# Substitutions in a nanobody against an Anatilimnocola protein

The target is the gamma-butyrobetaine hydroxylase-like N-terminal domain-containing protein from Anatilimnocola.

Target sequence: MSADFATIPPQSVRRDHSAGVLHIAWHDGLAAAVKYPLVRVACSCARCVDEVTGKRLIDITDIDPLVIAQELQGVGSYAIRIQWSDGHNTGLYTWPQLRALSESSVA

Starting nanobody, numbered sequentially along the chain: QVQLQESGGGLVQAGGSLRLSCAASGSIFGIILEGWYRQAPGKQREFVAISVGGYTIYAGSVKGRFTISRDNAKNTVYLQMNSLEPEDTAVYYCNVVMGKGSYWGQGTQVTVSA

This is the structural model for those sequences.
Amino acid sequence: MSADFATIPPQSVRRDHSAGVLHIAWHDGLAAAVKYPLVRVACSCARCVDEVTGKRLIDITDIDPLVIAQELQGVGSYAIRIQWSDGHNTGLYTWPQLRALSESSVA
Amino acid sequence: QVQLQESGGGLVQAGGSLRLSCAASGSIFGIILEGWYRQAPGKQREFVAISVGGYTIYAGSVKGRFTISRDNAKNTVYLQMNSLEPEDTAVYYCNVVMGKGSYWGQGTQVTVSA
């Protein structure tokens, strides 16, 4: 059941700049390569999503297809922060979000 | 706190169509990512569709037949299912990611008869 992974960090998260993907391994055995633009467009910060209306302020066409994740930083036990090559660094990516992206990237 | 209610399931003949709805109730900030999953008897829950940032992704088995959409004013997520096949028979679950949380509905049964 994938719903309960929101409380547990994945087993690993690794950048792969040559392939342009974030490799994410989960404790139930799921392993995914999630393209950097897909991770980037999923940003939930106030610059990317209007918190009052829920309207996303960016979409995939706004994202440099060659964007890379320059740094990853753990945030508590519930998320990572990513510093992107486009200068964006305000977003948190929670485990449920990363899990959903992972599941869509292996199907 | 968000509660999700799915509706629109039922019995349909192969080749038919159904539209599933997933209404969010309670205090709602914007949905970051929404999705649909399904679980057939004796099988693990599987991915059907997600939408994020203007990008939609579908499982290969439903691509071209199913369409995910959202009405932000109603805080409702939809799954339009066309050209239904008996293999689509399952309980369908709506999922939304908002803030730090992931929220799931209780599921709606879809049964496709030959």

All structures and outcomes described here were computed, and none was measured in an experiment.

## The three CDR loops

The first mutant combined I32D in CDR1 with Y55K in CDR2. Binder I32 had packed against target S44 and Q97 and made a backbone hydrogen bond to R56, while binder Y55 lay against target L38. The predicted grip on the target loosened greatly, and no reliable pose emerged. Placing charges at two packing positions was probably costly, though the blame could not be divided. The starting design remained the reference, the best design so far.

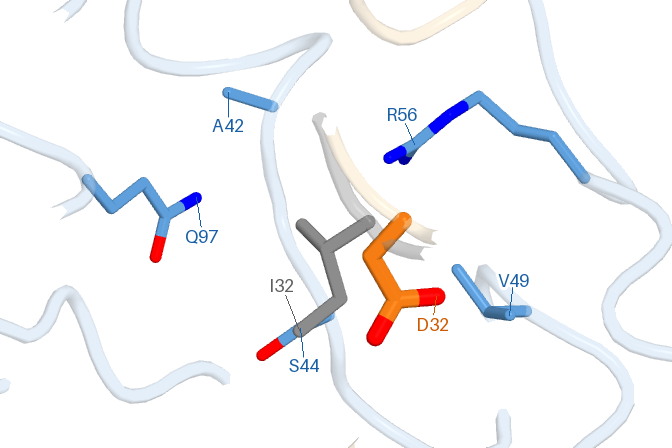
I32D overlaid on the earlier pose near target S44, R56 and Q97, with the old side chain gray, the new one orange and target residues blue. The close-ups each come from a single predicted structure, whose polar contacts are dashed; the text goes by what most predictions agree on, which may be fewer bonds.

The next mutant paired I50P with Y55R, both in CDR2, where I50 had touched target S104 and Y55 target L38. Bearing these substitutions, the binder was predicted to bind far less strongly, and its position was uncertain. Proline may have distorted the backbone, or arginine may have been a poor neighbor for leucine.

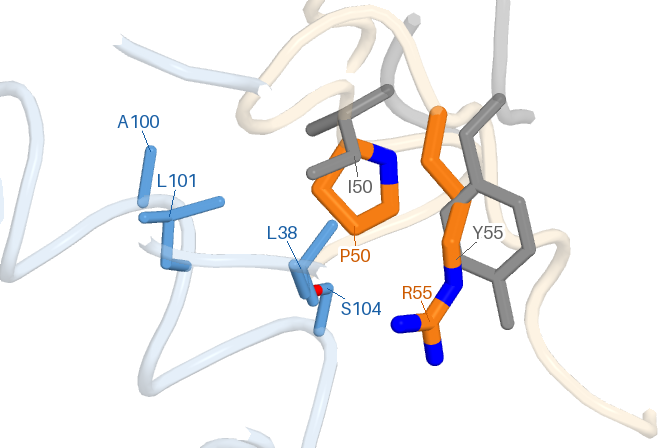
I50P and Y55R overlaid on the earlier pose, with target L38, A100, L101 and S104.

I57V shortened a CDR2 side chain that had reached target L38 and S104. This mutant roughly matched the reference in predicted binding and was not kept. Valine held on to S104 but not L38, and binder S102 lost contact with target P96. Neither contact seemed essential.

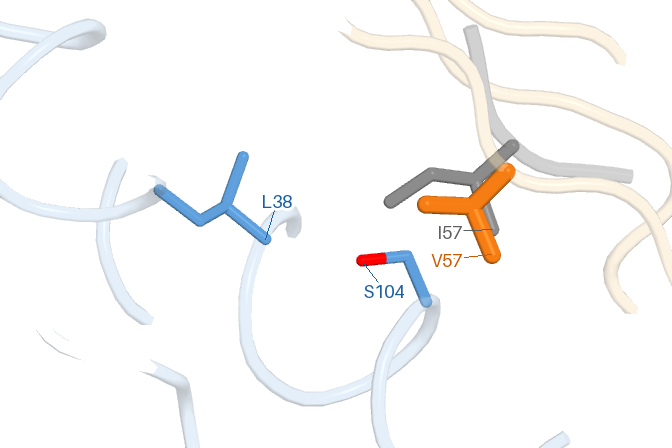
I57V beside target L38 and S104.

In CDR3, S102P replaced a serine that had rested on target P96. The mutant performed far worse than the reference in the prediction, with no dependable pose. Proline restricts the backbone and lacks an amide hydrogen, so it may have disturbed the shape of the loop.

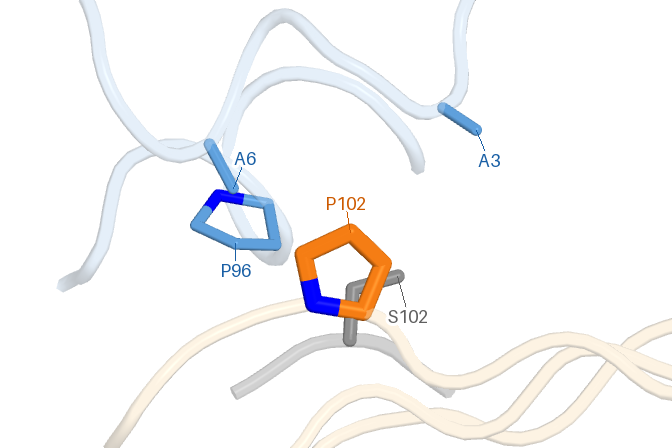
S102P overlaid on the earlier pose, with target A3, A6 and P96.

## CDR1 against the target's helix and loop

L33E changed a binder leucine that had packed on A100 and L101, in a helix near the target's C-terminus. Predicted binding was sharply diminished, and the binder could not be placed with confidence. Glutamate would have to shed water to lie against these nonpolar side chains, which offer nothing to balance its charge.

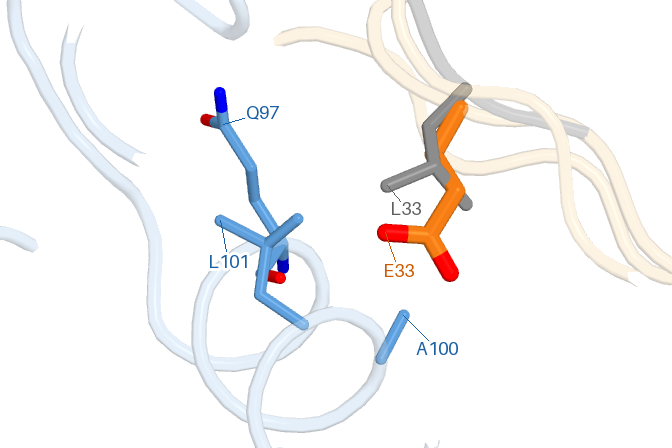
L33E overlaid on the earlier pose, with target Q97, A100 and L101.

L33N put asparagine at the same spot, opposite target A100 and L101. The modelled grip again loosened greatly, without a trustworthy pose. Asparagine is neutral and close to leucine in size, so charge alone could not explain both results. The position appeared to need a hydrophobic side chain.

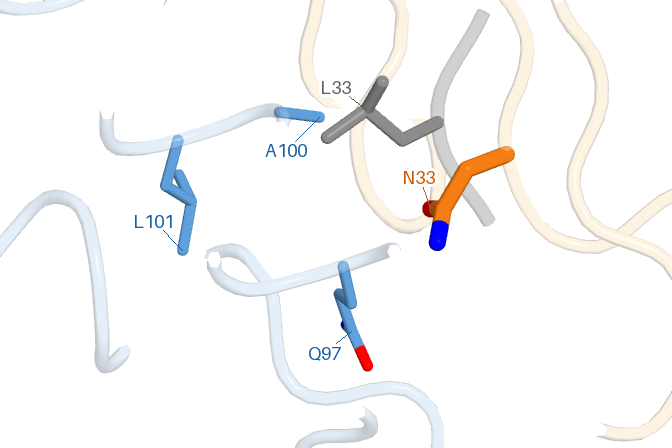
L33N with target Q97, A100 and L101.

I32L moved the branch point of the CDR1 side chain that had touched target S44 and Q97, and whose backbone bonded to R56. With this substitution, the binder was predicted to bind more strongly, and the mutant became the reference. Leucine kept the S44 contact and the hydrogen bond, and traded Q97 for V49. Binder V52 also gained contact with target R56, and binder Y55 with target V41. Reaching a nonpolar valine may have helped, along with a slightly different seating of CDR2.

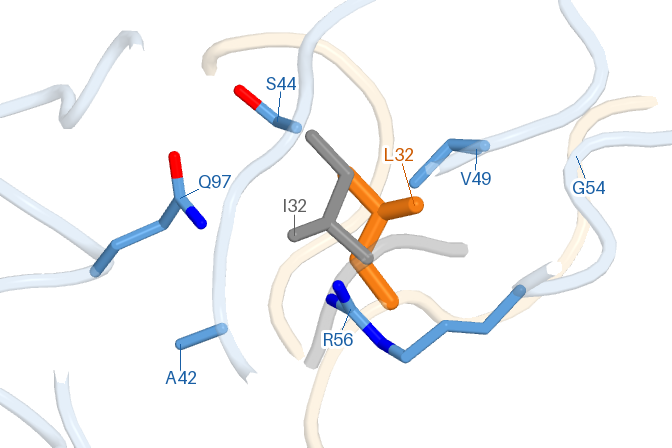
I32L among target S44, V49, R56 and Q97.

L32W then enlarged the leucine that lay against target S44 and V49. The mutant was about level with the reference in predicted binding, so leucine stayed. Tryptophan touched S44, T94 and Q97 and preserved the bond to R56, while binder G99 gained a backbone hydrogen bond to target T94. However, the V49 contact went, as did those of binder L33 with target A100 and binder Y55 with target V41. There seemed to be room for a large ring, with gains and losses cancelling.

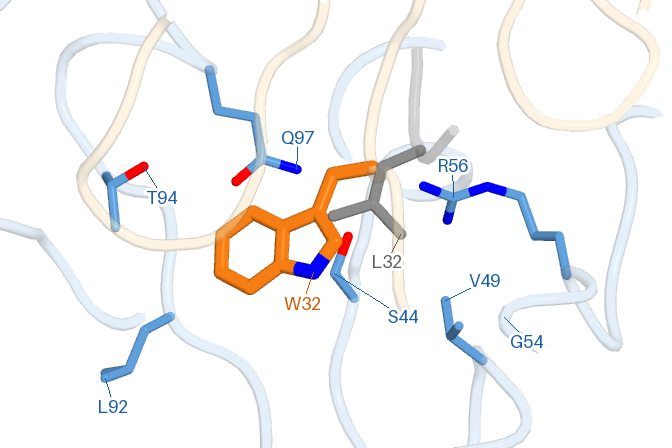
L32W among target S44, V49, R56, T94 and Q97.

## The CDR2 contact patch and the other loops

Y55L removed the binder's aromatic ring from target L38, V41 and I60. The mutant performed on par with the reference in the prediction and was set aside. Leucine touched only I60, which suggested that the ring's broader coverage was dispensable, at least with a hydrophobic replacement.

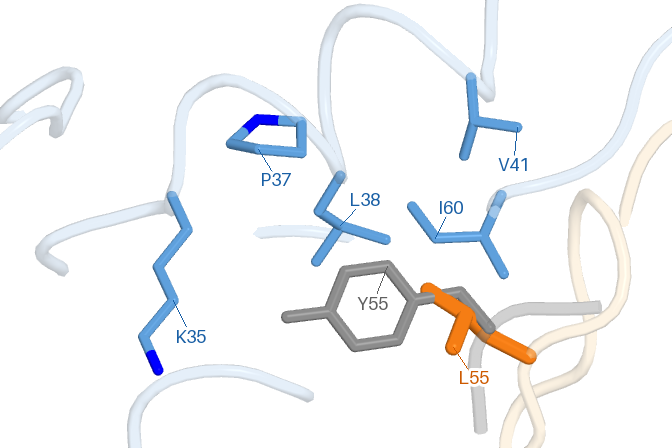
Y55L with target L38, V41 and I60.

Y55R and S102K were introduced together. Binder Y55 had covered target L38, V41 and I60, and binder S102 had touched target P96. The pair severely diminished predicted binding and left no credible pose. Every mutant with a positive charge at position 55 had now fared badly, as might be expected beside a hydrophobic patch. Each carried a second substitution, however, so that charge was never tested alone.

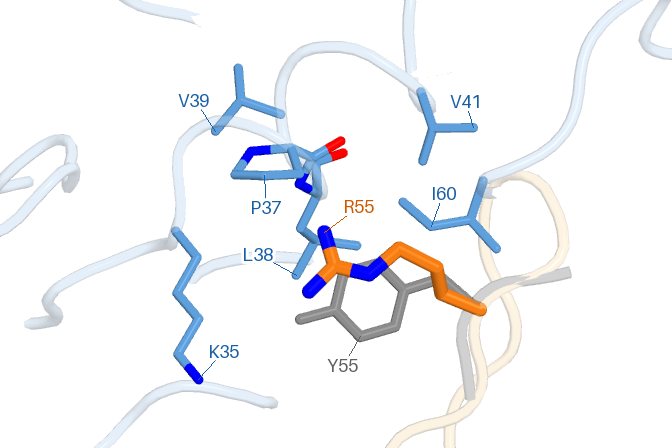
Y55R overlaid on the earlier pose, with target P37, L38, V41 and I60.

L32E placed an acid where the binder's leucine had packed on target S44 and V49 and bonded through its backbone to R56. The computed grip became much looser, and no pose could be trusted. The nearby arginine evidently did not compensate. Since isoleucine, leucine and tryptophan were all accommodated, position 32 seemed to need nonpolar surface, and I32D may well have contributed to the first mutant's decline.

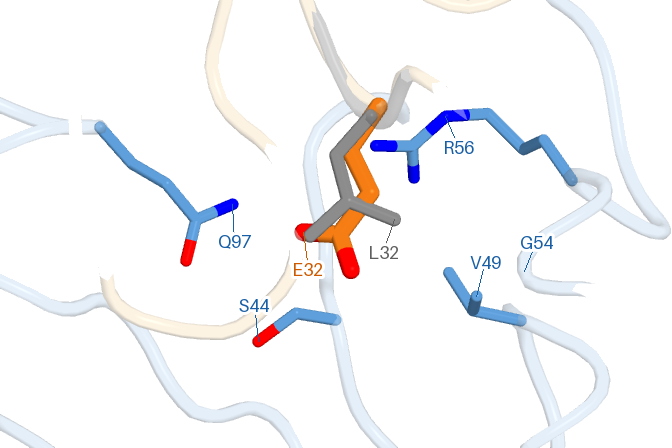
L32E overlaid on the earlier pose, with target S44, V49 and R56.

## CDR3 at the target surface

V97W put a large ring in place of the binder valine that had touched target P96. Carrying it, the binder was predicted to bind much less strongly. Tryptophan reached P96, Q97 and A100, and new contacts joined binder F29 to target G54 and binder Y55 to target P37. Yet binder L33 and I50 both lost target A100, and binder I57 lost target S104. The ring probably competed for space on the helix, making its own contacts at the expense of its neighbors.

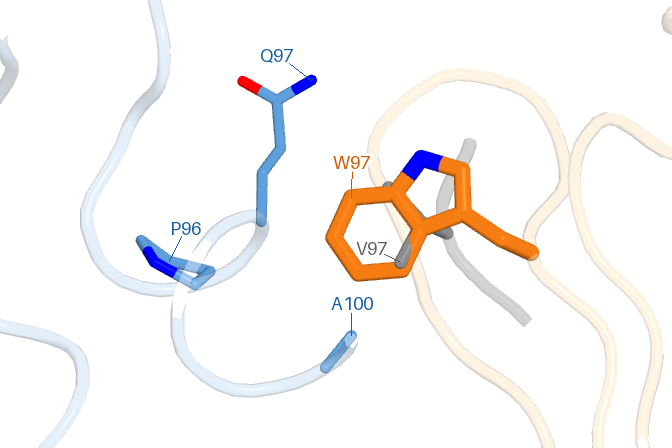
V97W against target P96, Q97 and A100.

G99N added a side chain to a CDR3 glycine that had no consistent contact with the target. This mutant underperformed the reference in predicted binding. Asparagine formed a hydrogen bond to target S44, but binder Y55 lost target V41 and binder K100 lost target Y78. The loop may have relied on glycine's flexibility more than it benefited from the new bond.

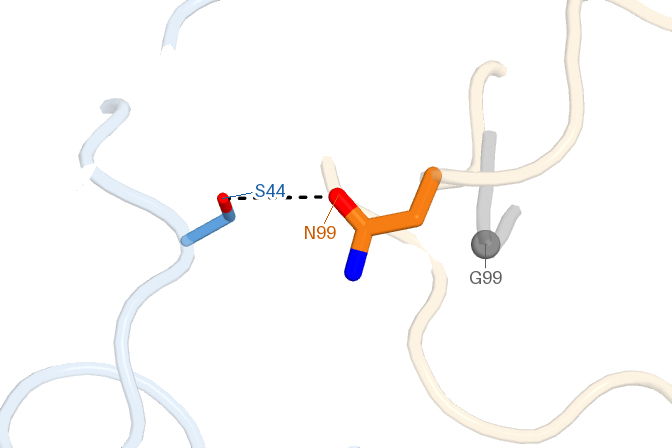
G99N beside target S44.

S102P was tried again, now in the I32L background, where the serine still touched target P96. The mutant performed far worse than the reference in the prediction, and its pose was unresolved. The same result in two backgrounds supported the idea that proline did not suit this part of CDR3.

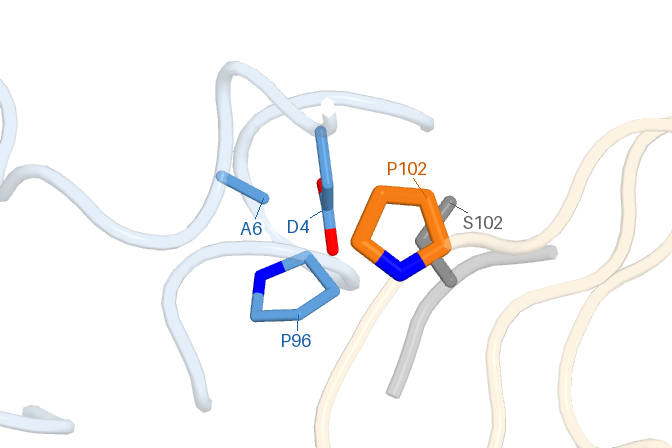
S102P overlaid on the earlier pose, with target D4, A6 and P96.

## Backbone contacts and the edges of the interface

G53Y and G54V replaced neighboring glycines in the binder's CDR2. G53 had made a backbone-to-backbone hydrogen bond with target I60, and G54 had only grazed target D59 and I60. Predicted binding was greatly diminished, with no convincing pose. Bulky side chains may have blocked the close approach of the backbones or strained the turn, though either substitution could have been responsible.

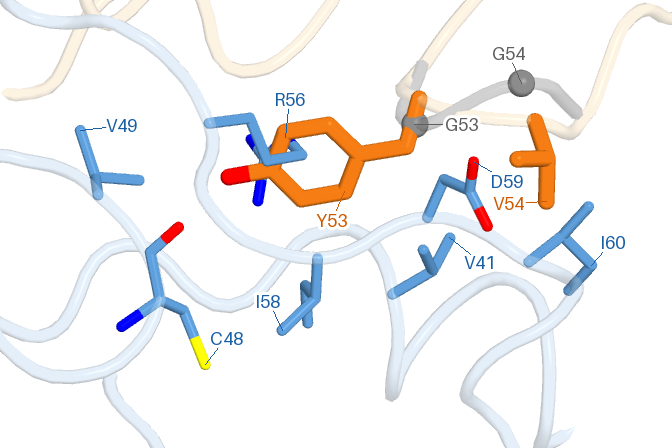
G53Y and G54V overlaid on the earlier pose, with target V41, I58, D59 and I60.

G30A and I31W changed two adjacent residues in CDR1. Binder G30 had shared a backbone hydrogen bond with target T53, and binder I31 had just brushed target G54. The predicted grip tightened, and this mutant became the reference. A30 gave up the T53 bond and lightly touched target V49 and G54, while the backbone of W31 bonded to that of target G54. The two loops may have fitted together better, but the contacts did not clearly explain the gain, and neither substitution could be credited alone.

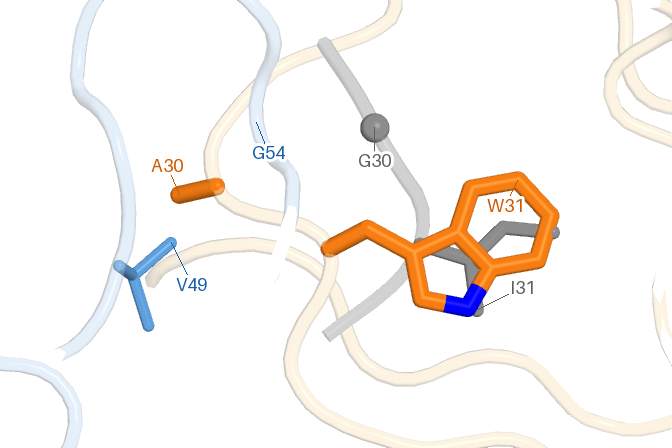
G30A and I31W near target V49 and G54, with the old binder overlaid on the new pose.

S102R lengthened a CDR3 residue that by then made only slight contact with target P96. Bearing this substitution, the binder was predicted to bind more strongly, and it became the reference. Arginine packed on target A100 and formed a salt bridge with E103, although it also came close to the like-charged R99. Binder R45 lost its own salt bridge to E103, and binder V52 gained contact with target L38. Combining packing with charge pairing probably outweighed these costs. Lysine had been tried here only alongside Y55R, so its own effect remained unknown.

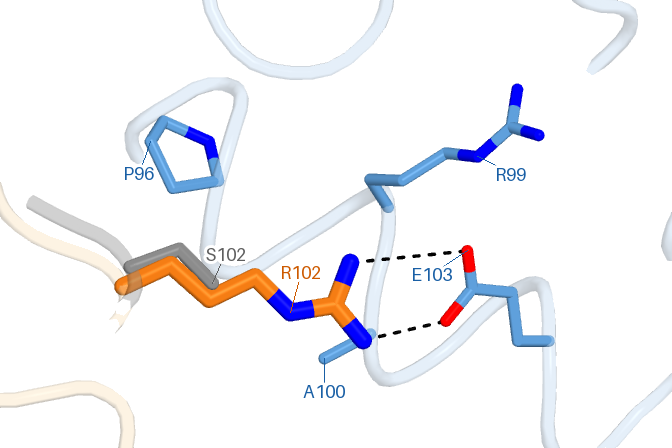
S102R with target P96, R99, A100 and E103.

## The complete interface

The best design overall carried G30A, I31W, I32L and S102R. It was predicted to bind far better than the starting nanobody, and its interface was modelled with confidence.

Final sequence: QVQLQESGGGLVQAGGSLRLSCAASGSIFAWLLEGWYRQAPGKQREFVAISVGGYTIYAGSVKGRFTISRDNAKNTVYLQMNSLEPEDTAVYYCNVVMGKGRYWGQGTQVTVSA

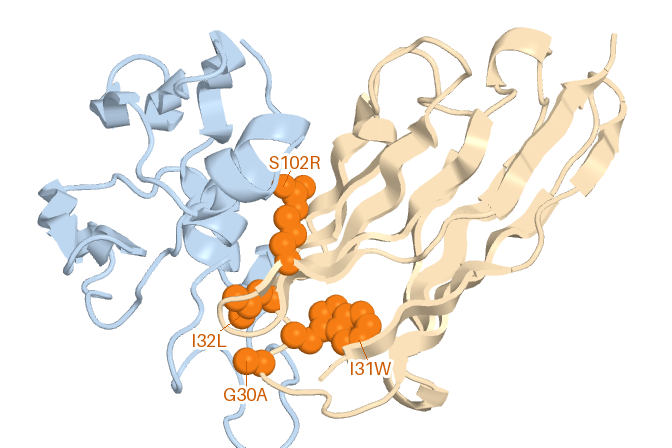
The final complex, with the target pale blue, the binder pale orange and side chains that differ from the start as orange spheres.

Along the target helix from Q97 to S104, the predictions favored hydrophobic packing with polar partners for E103. Binder L33 and I50 covered target A100 and L101, binder V97 touched Q97, and binder F47, I50 and I57 met S104. Target E103 received a hydrogen bond from framework Y37 and a salt bridge from binder R102.

At the target's loop, the predictions favored a nonpolar residue at binder position 32, with leucine the best aliphatic choice tried and tryptophan about equal. They also favored the A30 and W31 pair. Three backbone hydrogen bonds lined this side, from binder W31, L32 and G53 to target G54, R56 and I60, respectively. Binder V52 and Y55 covered the hydrophobic patch around target L38, with leucine tolerated at position 55 and valine at nearby position 57.

The predictions argued against glutamate at binder position 32, polar or charged residues at 33, tryptophan at 97, asparagine at 99 and proline at 102. Positive charge at 55, proline at 50 and bulk at 53 and 54 were also suspect, though tested only in pairs. Overall, they favored substitutions that preserved the existing packing on the helix and added charge where the target offered a partner.